# Binding a loop-and-strand surface on a DUF5605 protein

The binder covers a patch of loops and a short strand, rich in aromatic and arginine side chains, on a DUF5605 domain-containing protein from Actinomycetes. All structures and binding effects here come from computation, not experiment.

Target sequence: MPDGRIDPLPSDWDAPWGGSGGVQLVYFGFNRPRFRTIVRDPADEWIVDVVDTWGMTVTRVPGVFSGSFRVELPARQFMAIRLTKVLS

Starting 89-residue minibinder: MKTVKELVKELKEKAGYKKFYVEGSGNEANLYYEDLDGNEFNINLFINDKGKVSAEAAKIDPEDELDEKSIKESEVTDIDSLLKLIKKV

Backbone model:
């Protein structure tokens, strides 16, 4: 019998971001989205890194981002997005 | 008209599966789904440029898990249209 439990949807549909203040991170585990739309306060600016935790690489997405923006991902497992707030 | 969240719930209820992992975010979701025959799917649900719910479904290559063999995309209005898309992959 496969795991007979239907895993509940997360109680918080929005995936939990970890970290504090100026650095935030989401980890996708076994999920491999091709992209993720991120929404933040338009008054804040962010530097975006795509982290390959399996390959131990960090790739900077060129530019500075605010408001609603889309991060492209390589559709591999164990990826994360790291946001770093631009201090002003 | 079904939302991304409603479609994920209905797919989980109606699809036979060994594994079904959901990563949801606003009006988007990513699904890892292994059916009863061992086929593995990567499914992205999202809102397209026209404001319609769409799905992008890919079958994961059993010989190269880093590569997806077949990718199909369509607007999906209900569970039946989503199931049809998955069958095409």
């Amino acid at each position: 019998m496969p795991d007979g439990r239907i895993d509940p949807l997360p109680s918080d549909w929005d995936a939990p971001w970890g970290g504090s203040g100026g650095v935030q991170l989401v980890y996708f585990g076994f999920n491999r989205p091709r992209f993720r739309t991120i929404v933040r306060d338009p008054a804040d600016e962010w530097i975006v890194d795509v982290v390959d935790t399996w390959g131990m690489t960090v790739t900077r997405v060129p530019g500075v981002f605010s408001g609603s923006f889309r991060v492209e991902l390589p559709a591999r497992q164990f990826m994360a997005i790291r946001l770093t707030k631009v201090l002003s | 008209m079904k939302t991304v969240k409603e479609l994920v719930k209905e797919l989980k209820e109606k699809a036979g599966y060994k594994k079904f992992y959901v990563e949801g975010s606003g009006n988007e979701a990513n699904l890892y789904y292994e059916d009863l025959d061992g086929n593995e799917f990567n499914i992205n649900l999202f809102i397209n440029d026209k404001g319609k719910v769409s799905a992008e479904a890919a079958k994961i290559d059993p010989e190269d898990e880093l590569d997806e063999k077949s990718i199909k995309e369509s607007e999906v209005t209900d569970i039946d249209s989503l199931l049809k898309l998955i069958k095409k992959v």

Each variant alters the binder and is compared with the baseline, the best design so far.

## The first strand and the target's tryptophan loop

We begin with glycine 24 to alanine. The glycine shares a backbone hydrogen bond with target Ala15. The variant outperforms the start in silico and becomes the baseline. Ala24 keeps that bond and rests against target Trp13, so its methyl probably adds useful nonpolar contact. Binder Lys9 also reaches target Leu9.

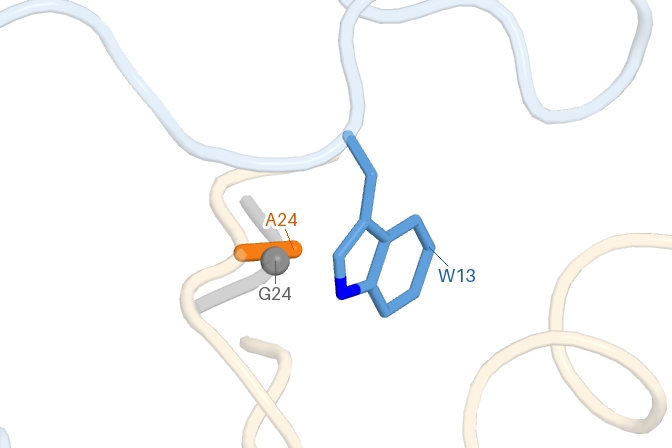
Glycine 24 to alanine beside target Trp13, with the old residue gray, the new orange and the target blue. Dashes in these pictures mark polar contacts in a single prediction; the discussion ignores those that don't recur across predictions.

Glutamate 23 to tryptophan replaces a residue that touches target Phe28 and Asn31 and forms a salt bridge with Arg36. Predicted affinity is far lower. The tryptophan loses the salt bridge but adds target Ala15, Val26 and the Tyr27 backbone as partners. Despite these contacts, the ring may be too bulky here.

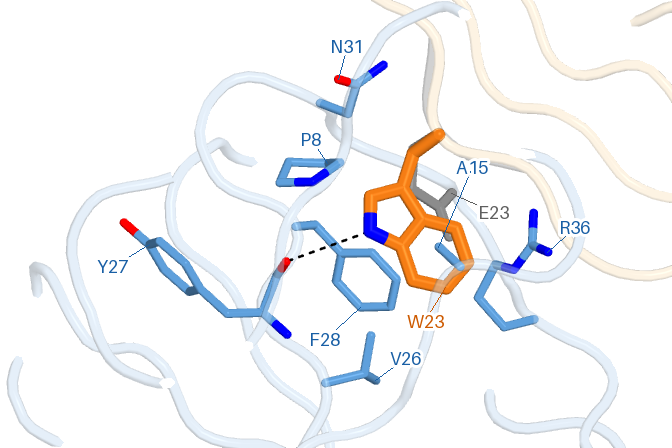
Glutamate 23 to tryptophan, among target Ala15, Phe28, Asn31 and Arg36.

## The helix and the second strand

In the helix, lysine 5 to asparagine shortens a side chain lying against target Trp13. This variant is expected to be a much weaker binder. Asn5 meets target Pro10 instead, the binder shifts, and its Val4 and Gly26 lose contacts with Trp13. Lysine's long stem may help seat the helix.

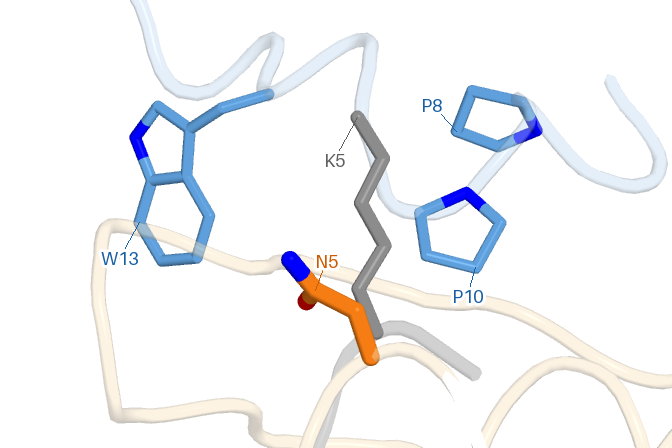
Lysine 5 to asparagine, near target Pro10 and Trp13.

Glutamate 28 to aspartate alters a second-strand residue that touches target Phe35, hydrogen-bonds to Thr37 and pairs with Arg36. It underperforms in silico. Asp28 keeps the polar interactions but leaves Phe35. The shorter acid may hold those bonds in a less comfortable geometry.

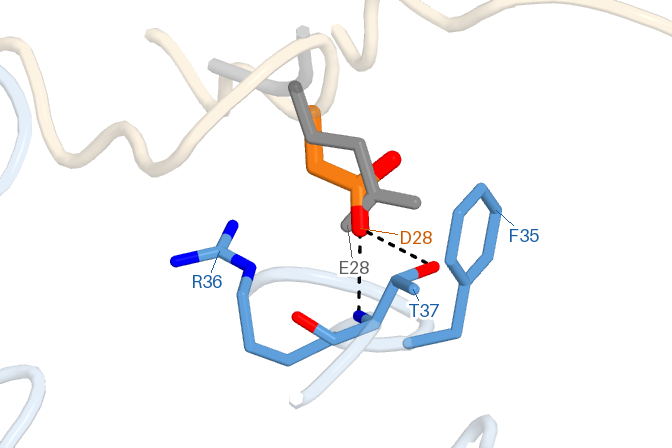
Glutamate 28 to aspartate, with target Phe35, Arg36 and Thr37.

Lysine 5 to tryptophan puts a ring where the lysine meets target Trp13. Predicted affinity falls sharply. Trp5 touches target Leu9 and Trp13, but the binder moves, and its Val4 and Ala24 lose Trp13. As with asparagine, altered seating is a plausible cause.

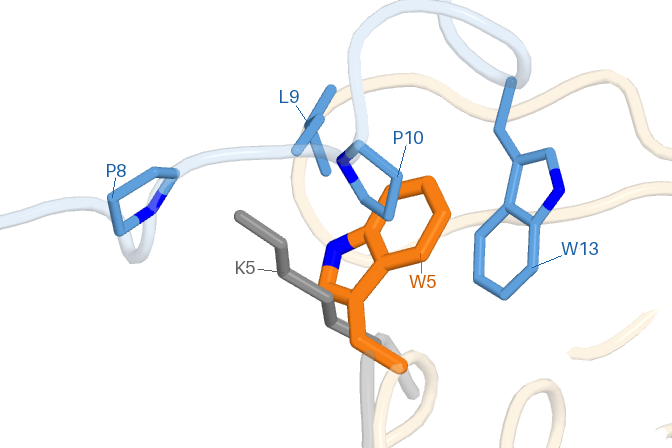
Lysine 5 to tryptophan, near target Leu9 and Trp13.

## Around the target's Asn31 and Arg32

Asparagine 30 to leucine changes a second-strand residue that hydrogen-bonds to target Asn31 and the Arg32 backbone and lies against Pro33. The variant underperforms severely in silico. No reliable bound arrangement emerges, so its contacts are unknown, but losing a hydrogen-bonding side chain is a likely cause.

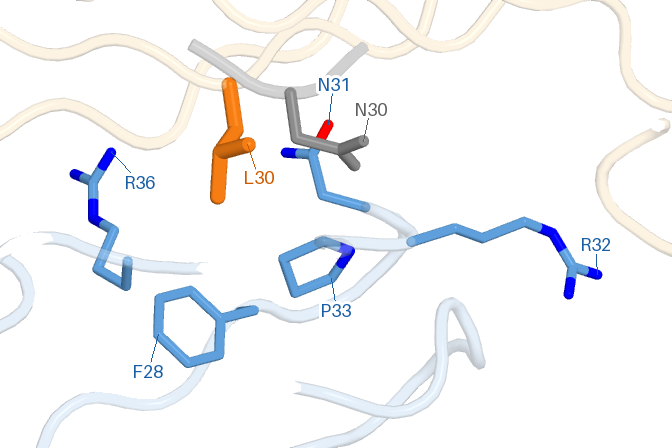
Asparagine 30 to leucine, with target Asn31, Arg32 and Pro33.

Asparagine 30 to aspartate offers the same partners a similarly shaped acid. Predicted affinity is much lower. Position 30 retains its contacts, so they do not explain the drop, though some binder loop contacts rearrange. Perhaps the site needs the amide's hydrogen-bond donor, which a charged aspartate lacks.

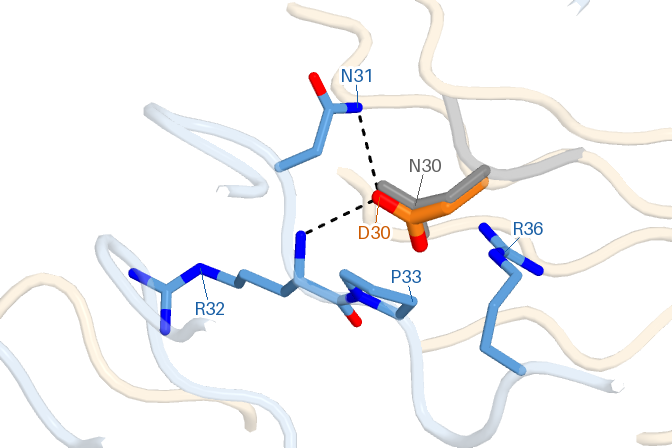
Asparagine 30 to aspartate, beside target Asn31, Arg32 and Pro33.

Glutamate 65 to aspartate shortens a loop residue that holds target Arg32 by a salt bridge and a backbone hydrogen bond. The result is expected to be a stronger binder and becomes the baseline. Asp65 only grazes Arg32, and binder Leu66 leaves target Arg76. These lost contacts leave the gain unexplained.

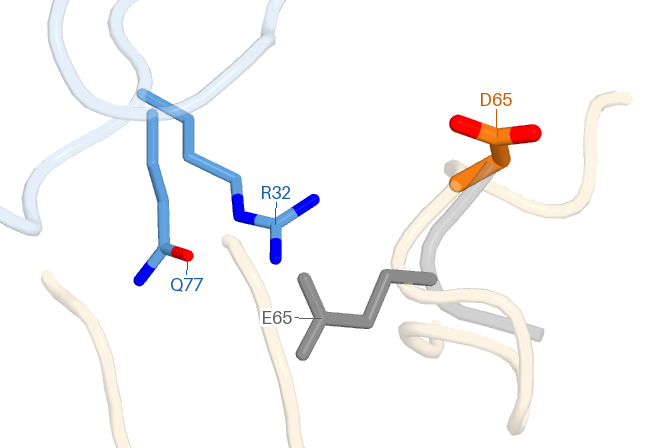
Glutamate 65 to aspartate, near target Arg32 and Gln77.

Tyrosine 21 to lysine comes together with asparagine 30 to aspartate. The first-strand tyrosine lies against target Phe30, and both old residues bond to Asn31. The pair underperforms greatly in silico, with contacts hardly changed. Asp30, already costly alone, could account for this, leaving the effect of Lys21 unknown.

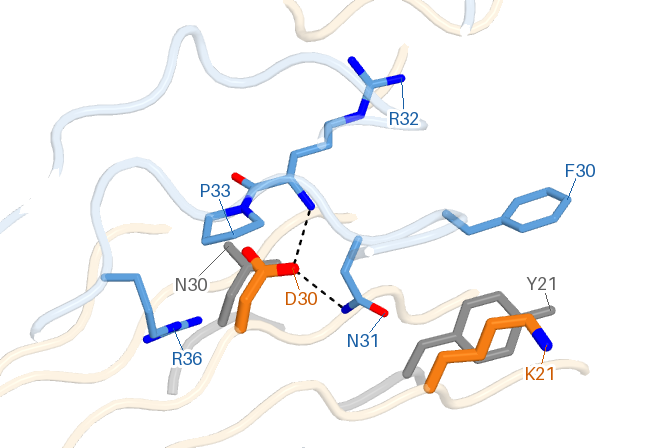
Tyrosine 21 to lysine and asparagine 30 to aspartate, with target Phe30, Asn31 and Arg32.

Asparagine 30 to glutamate lengthens the residue bonded to target Asn31 and Arg32. A far weaker binder is expected. Glu30 gains a salt bridge to target Arg36 but loses the Asn31 hydrogen bonds, and the binder's helix leaves Trp13. Both charge and length probably fit poorly.

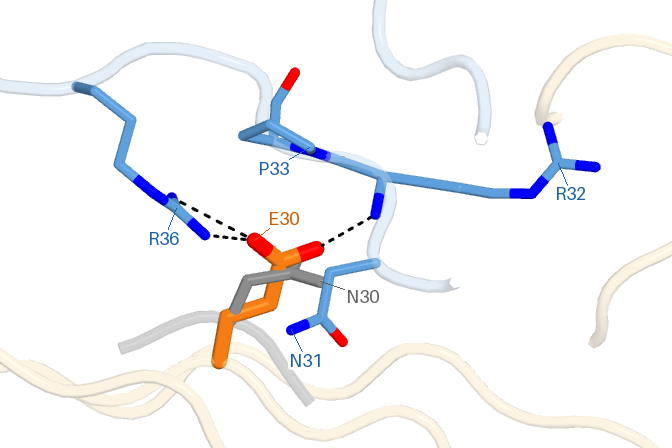
Asparagine 30 to glutamate, among target Asn31, Pro33 and Arg36.

## The face of the binder's sheet

Glutamate 23 to serine is paired with asparagine 44 to aspartate. Glu23 contacts target Phe28, Asn31 and Arg36, while third-strand Asn44 only skims Arg32 through Arg34. Predicted affinity is higher, and both substitutions join the baseline. Ser23 hydrogen-bonds to target Arg36, and Asp44 forms a salt bridge and a hydrogen bond with Arg34. Either new arginine interaction could be responsible.

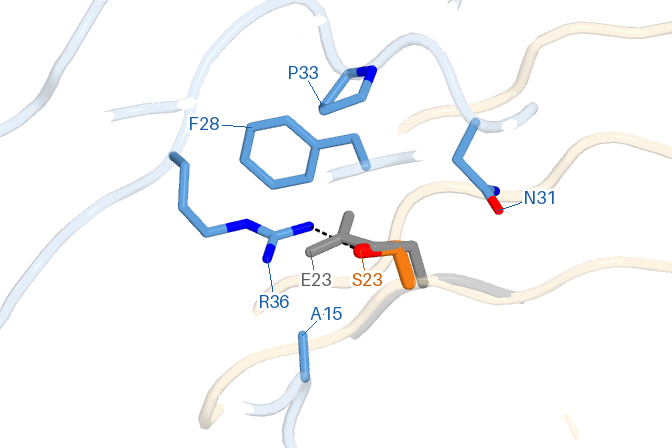
Glutamate 23 to serine, with target Phe28, Asn31 and Arg36.

Tyrosine 21 to phenylalanine removes the hydroxyl from the ring against target Phe30. Predicted affinity is essentially unchanged, and Tyr21 stays. The ring contact and the backbone bond to target Asn31 persist, suggesting that the hydroxyl contributes little.

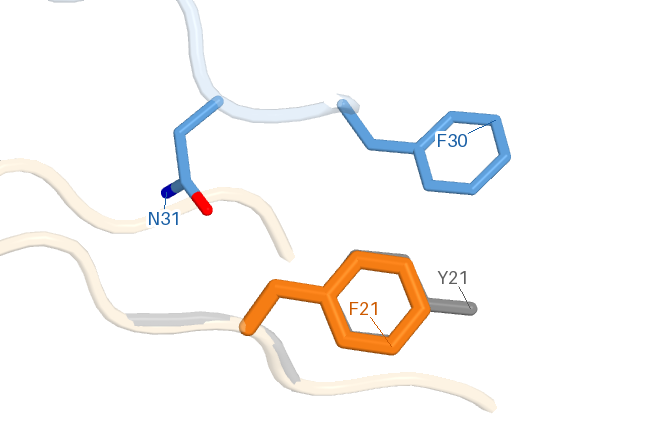
Tyrosine 21 to phenylalanine, beside target Phe30 and Asn31.

Glutamate 28 to lysine accompanies alanine 58 to serine. Glu28 touches target Phe35 and bonds to Thr37, while fourth-strand Ala58 scarcely reaches Arg34. This variant is expected to be a much weaker binder. Lys28 loses the Thr37 bonds, and Ser58 bonds to Arg34. Positive charge near target Arg36 may be unfavorable, but neither substitution is tested alone.

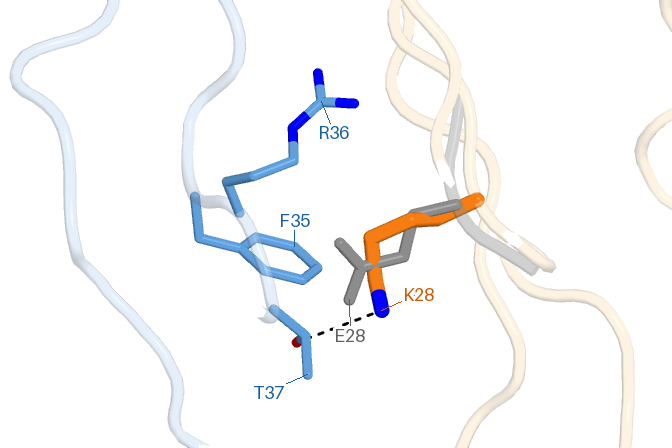
Glutamate 28 to lysine, with target Phe35, Arg36 and Thr37.

## The flanking helix and loop

Valine 4 to asparagine makes a helix contact with target Trp13 polar. It performs about equally in silico and is not kept. Asn4 largely withdraws from Trp13, suggesting that this contact is dispensable.

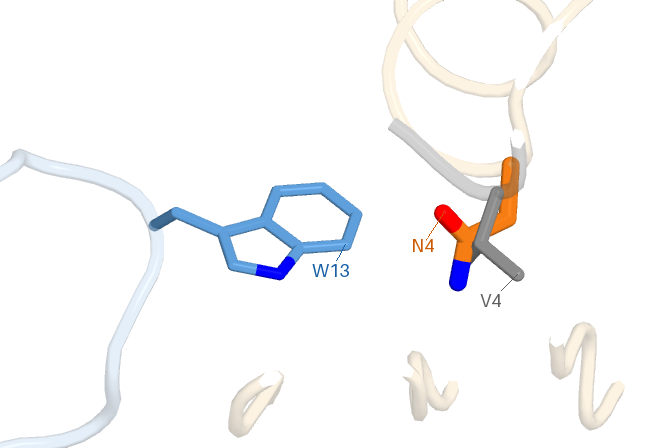
Valine 4 to asparagine, near target Trp13.

Aspartate 65 to serine removes a charge at the fringe of target Arg32 and Arg76. Predicted affinity holds steady, and Asp65 remains. Ser65 bonds to Arg32 through its own backbone, and an acid appears unnecessary here.

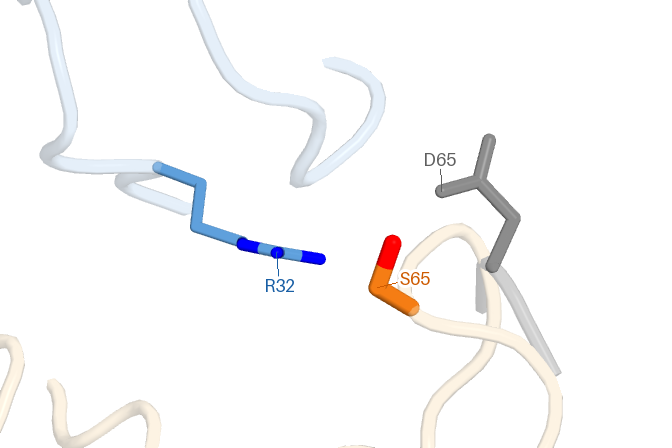
Aspartate 65 to serine near target Arg32, with the old binder overlaid on the new pose.

## The second and third strands

Asparagine 30 to alanine trims away the amide bonded to target Asn31 and Arg32. The variant underperforms in silico. Ala30 keeps only its backbone bond to Asn31 and its contact with target Pro33. It presumably forfeits the amide's bonds without adding awkward bulk or charge.

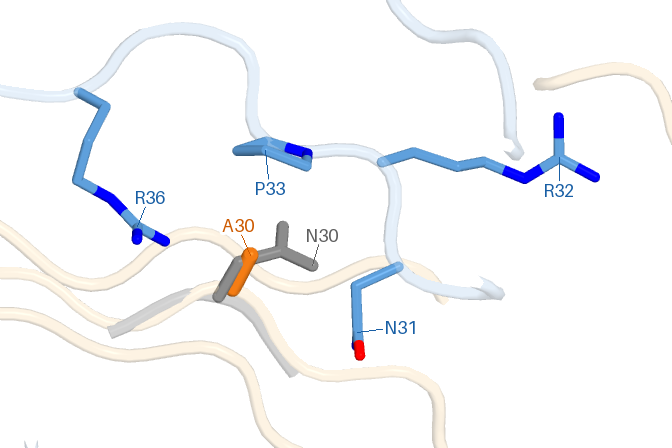
Asparagine 30 to alanine, beside target Asn31, Arg32 and Pro33.

Glutamate 28 to serine shrinks the side chain reaching target Phe35 and Thr37. Predicted affinity is about the same, and Glu28 is retained. Ser28 gives up those contacts and merely brushes target Trp13. They therefore seem optional in this baseline, which cautions against blaming lost contacts for the aspartate and lysine results.

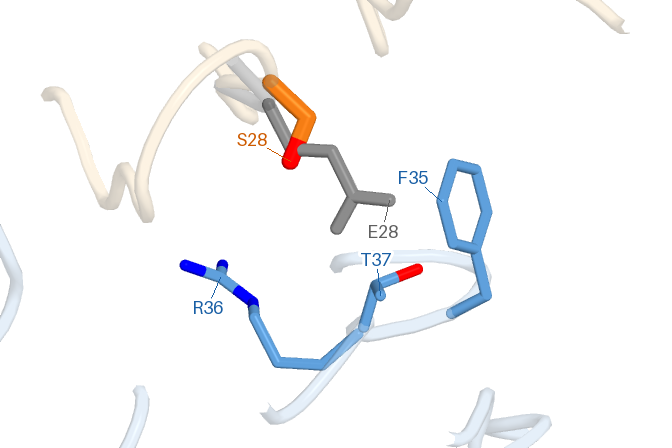
Glutamate 28 to serine, with target Phe35, Arg36 and Thr37.

Asparagine 42 to leucine and aspartate 44 to serine change the third strand together. Asn42 hydrogen-bonds to target Arg32 and Arg34, and Asp44 pairs with Arg34. Predicted affinity is far lower. Leu42 simply rests on Arg32, Ser44 touches target Phe35, and binder contacts at positions 21, 23 and 30 rearrange. The lost polar bonds probably matter, though the two effects cannot be separated.

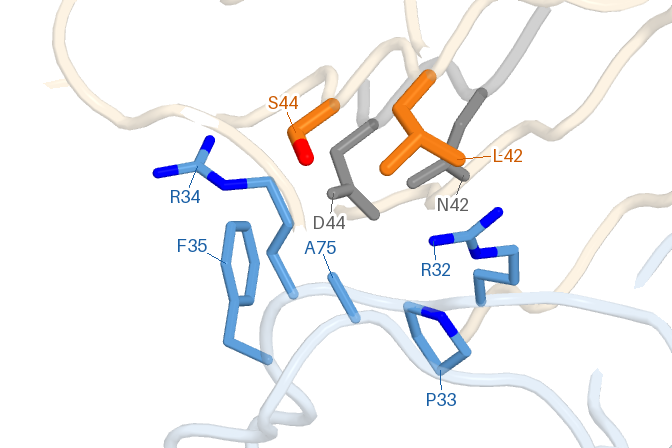
Asparagine 42 to leucine and aspartate 44 to serine, near target Arg32, Arg34 and Phe35.

## The whole interface

The best design carries Ser23, Ala24, Asp44 and Asp65. It is expected to be a much stronger binder than the start, and its interface is modelled with confidence.

Its sequence: MKTVKELVKELKEKAGYKKFYVSASGNEANLYYEDLDGNEFNIDLFINDKGKVSAEAAKIDPEDDLDEKSIKESEVTDIDSLLKLIKKV

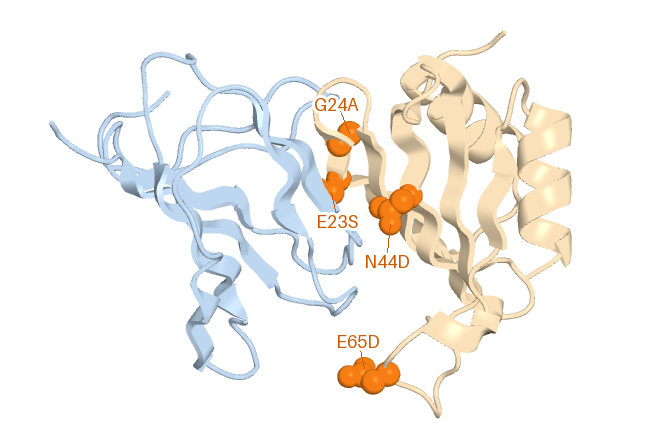
The final complex, with the target pale blue, the binder pale orange and the substituted side chains as orange spheres.

The predictions favor a neutral amide, asparagine, at binder position 30, facing target Asn31 and Arg32. Beside target Trp13, they favor a small alanine at 24 and lysine at 5. For target Arg36 and Arg34, they favor a small polar serine at 23 together with an acidic aspartate at 44, with Asn42 retained.

Binder position 21 accepts tyrosine or phenylalanine, 4 tolerates asparagine, 28 takes glutamate or serine, and 65 suits a short aspartate or serine. The predictions argue against tryptophan at 5 or 23, asparagine at 5, aspartate at 28, every tested replacement of Asn30, and the pairs Lys28 with Ser58 and Leu42 with Ser44. On this surface, side-chain size and hydrogen-bonding chemistry appear to matter more than simply adding contacts.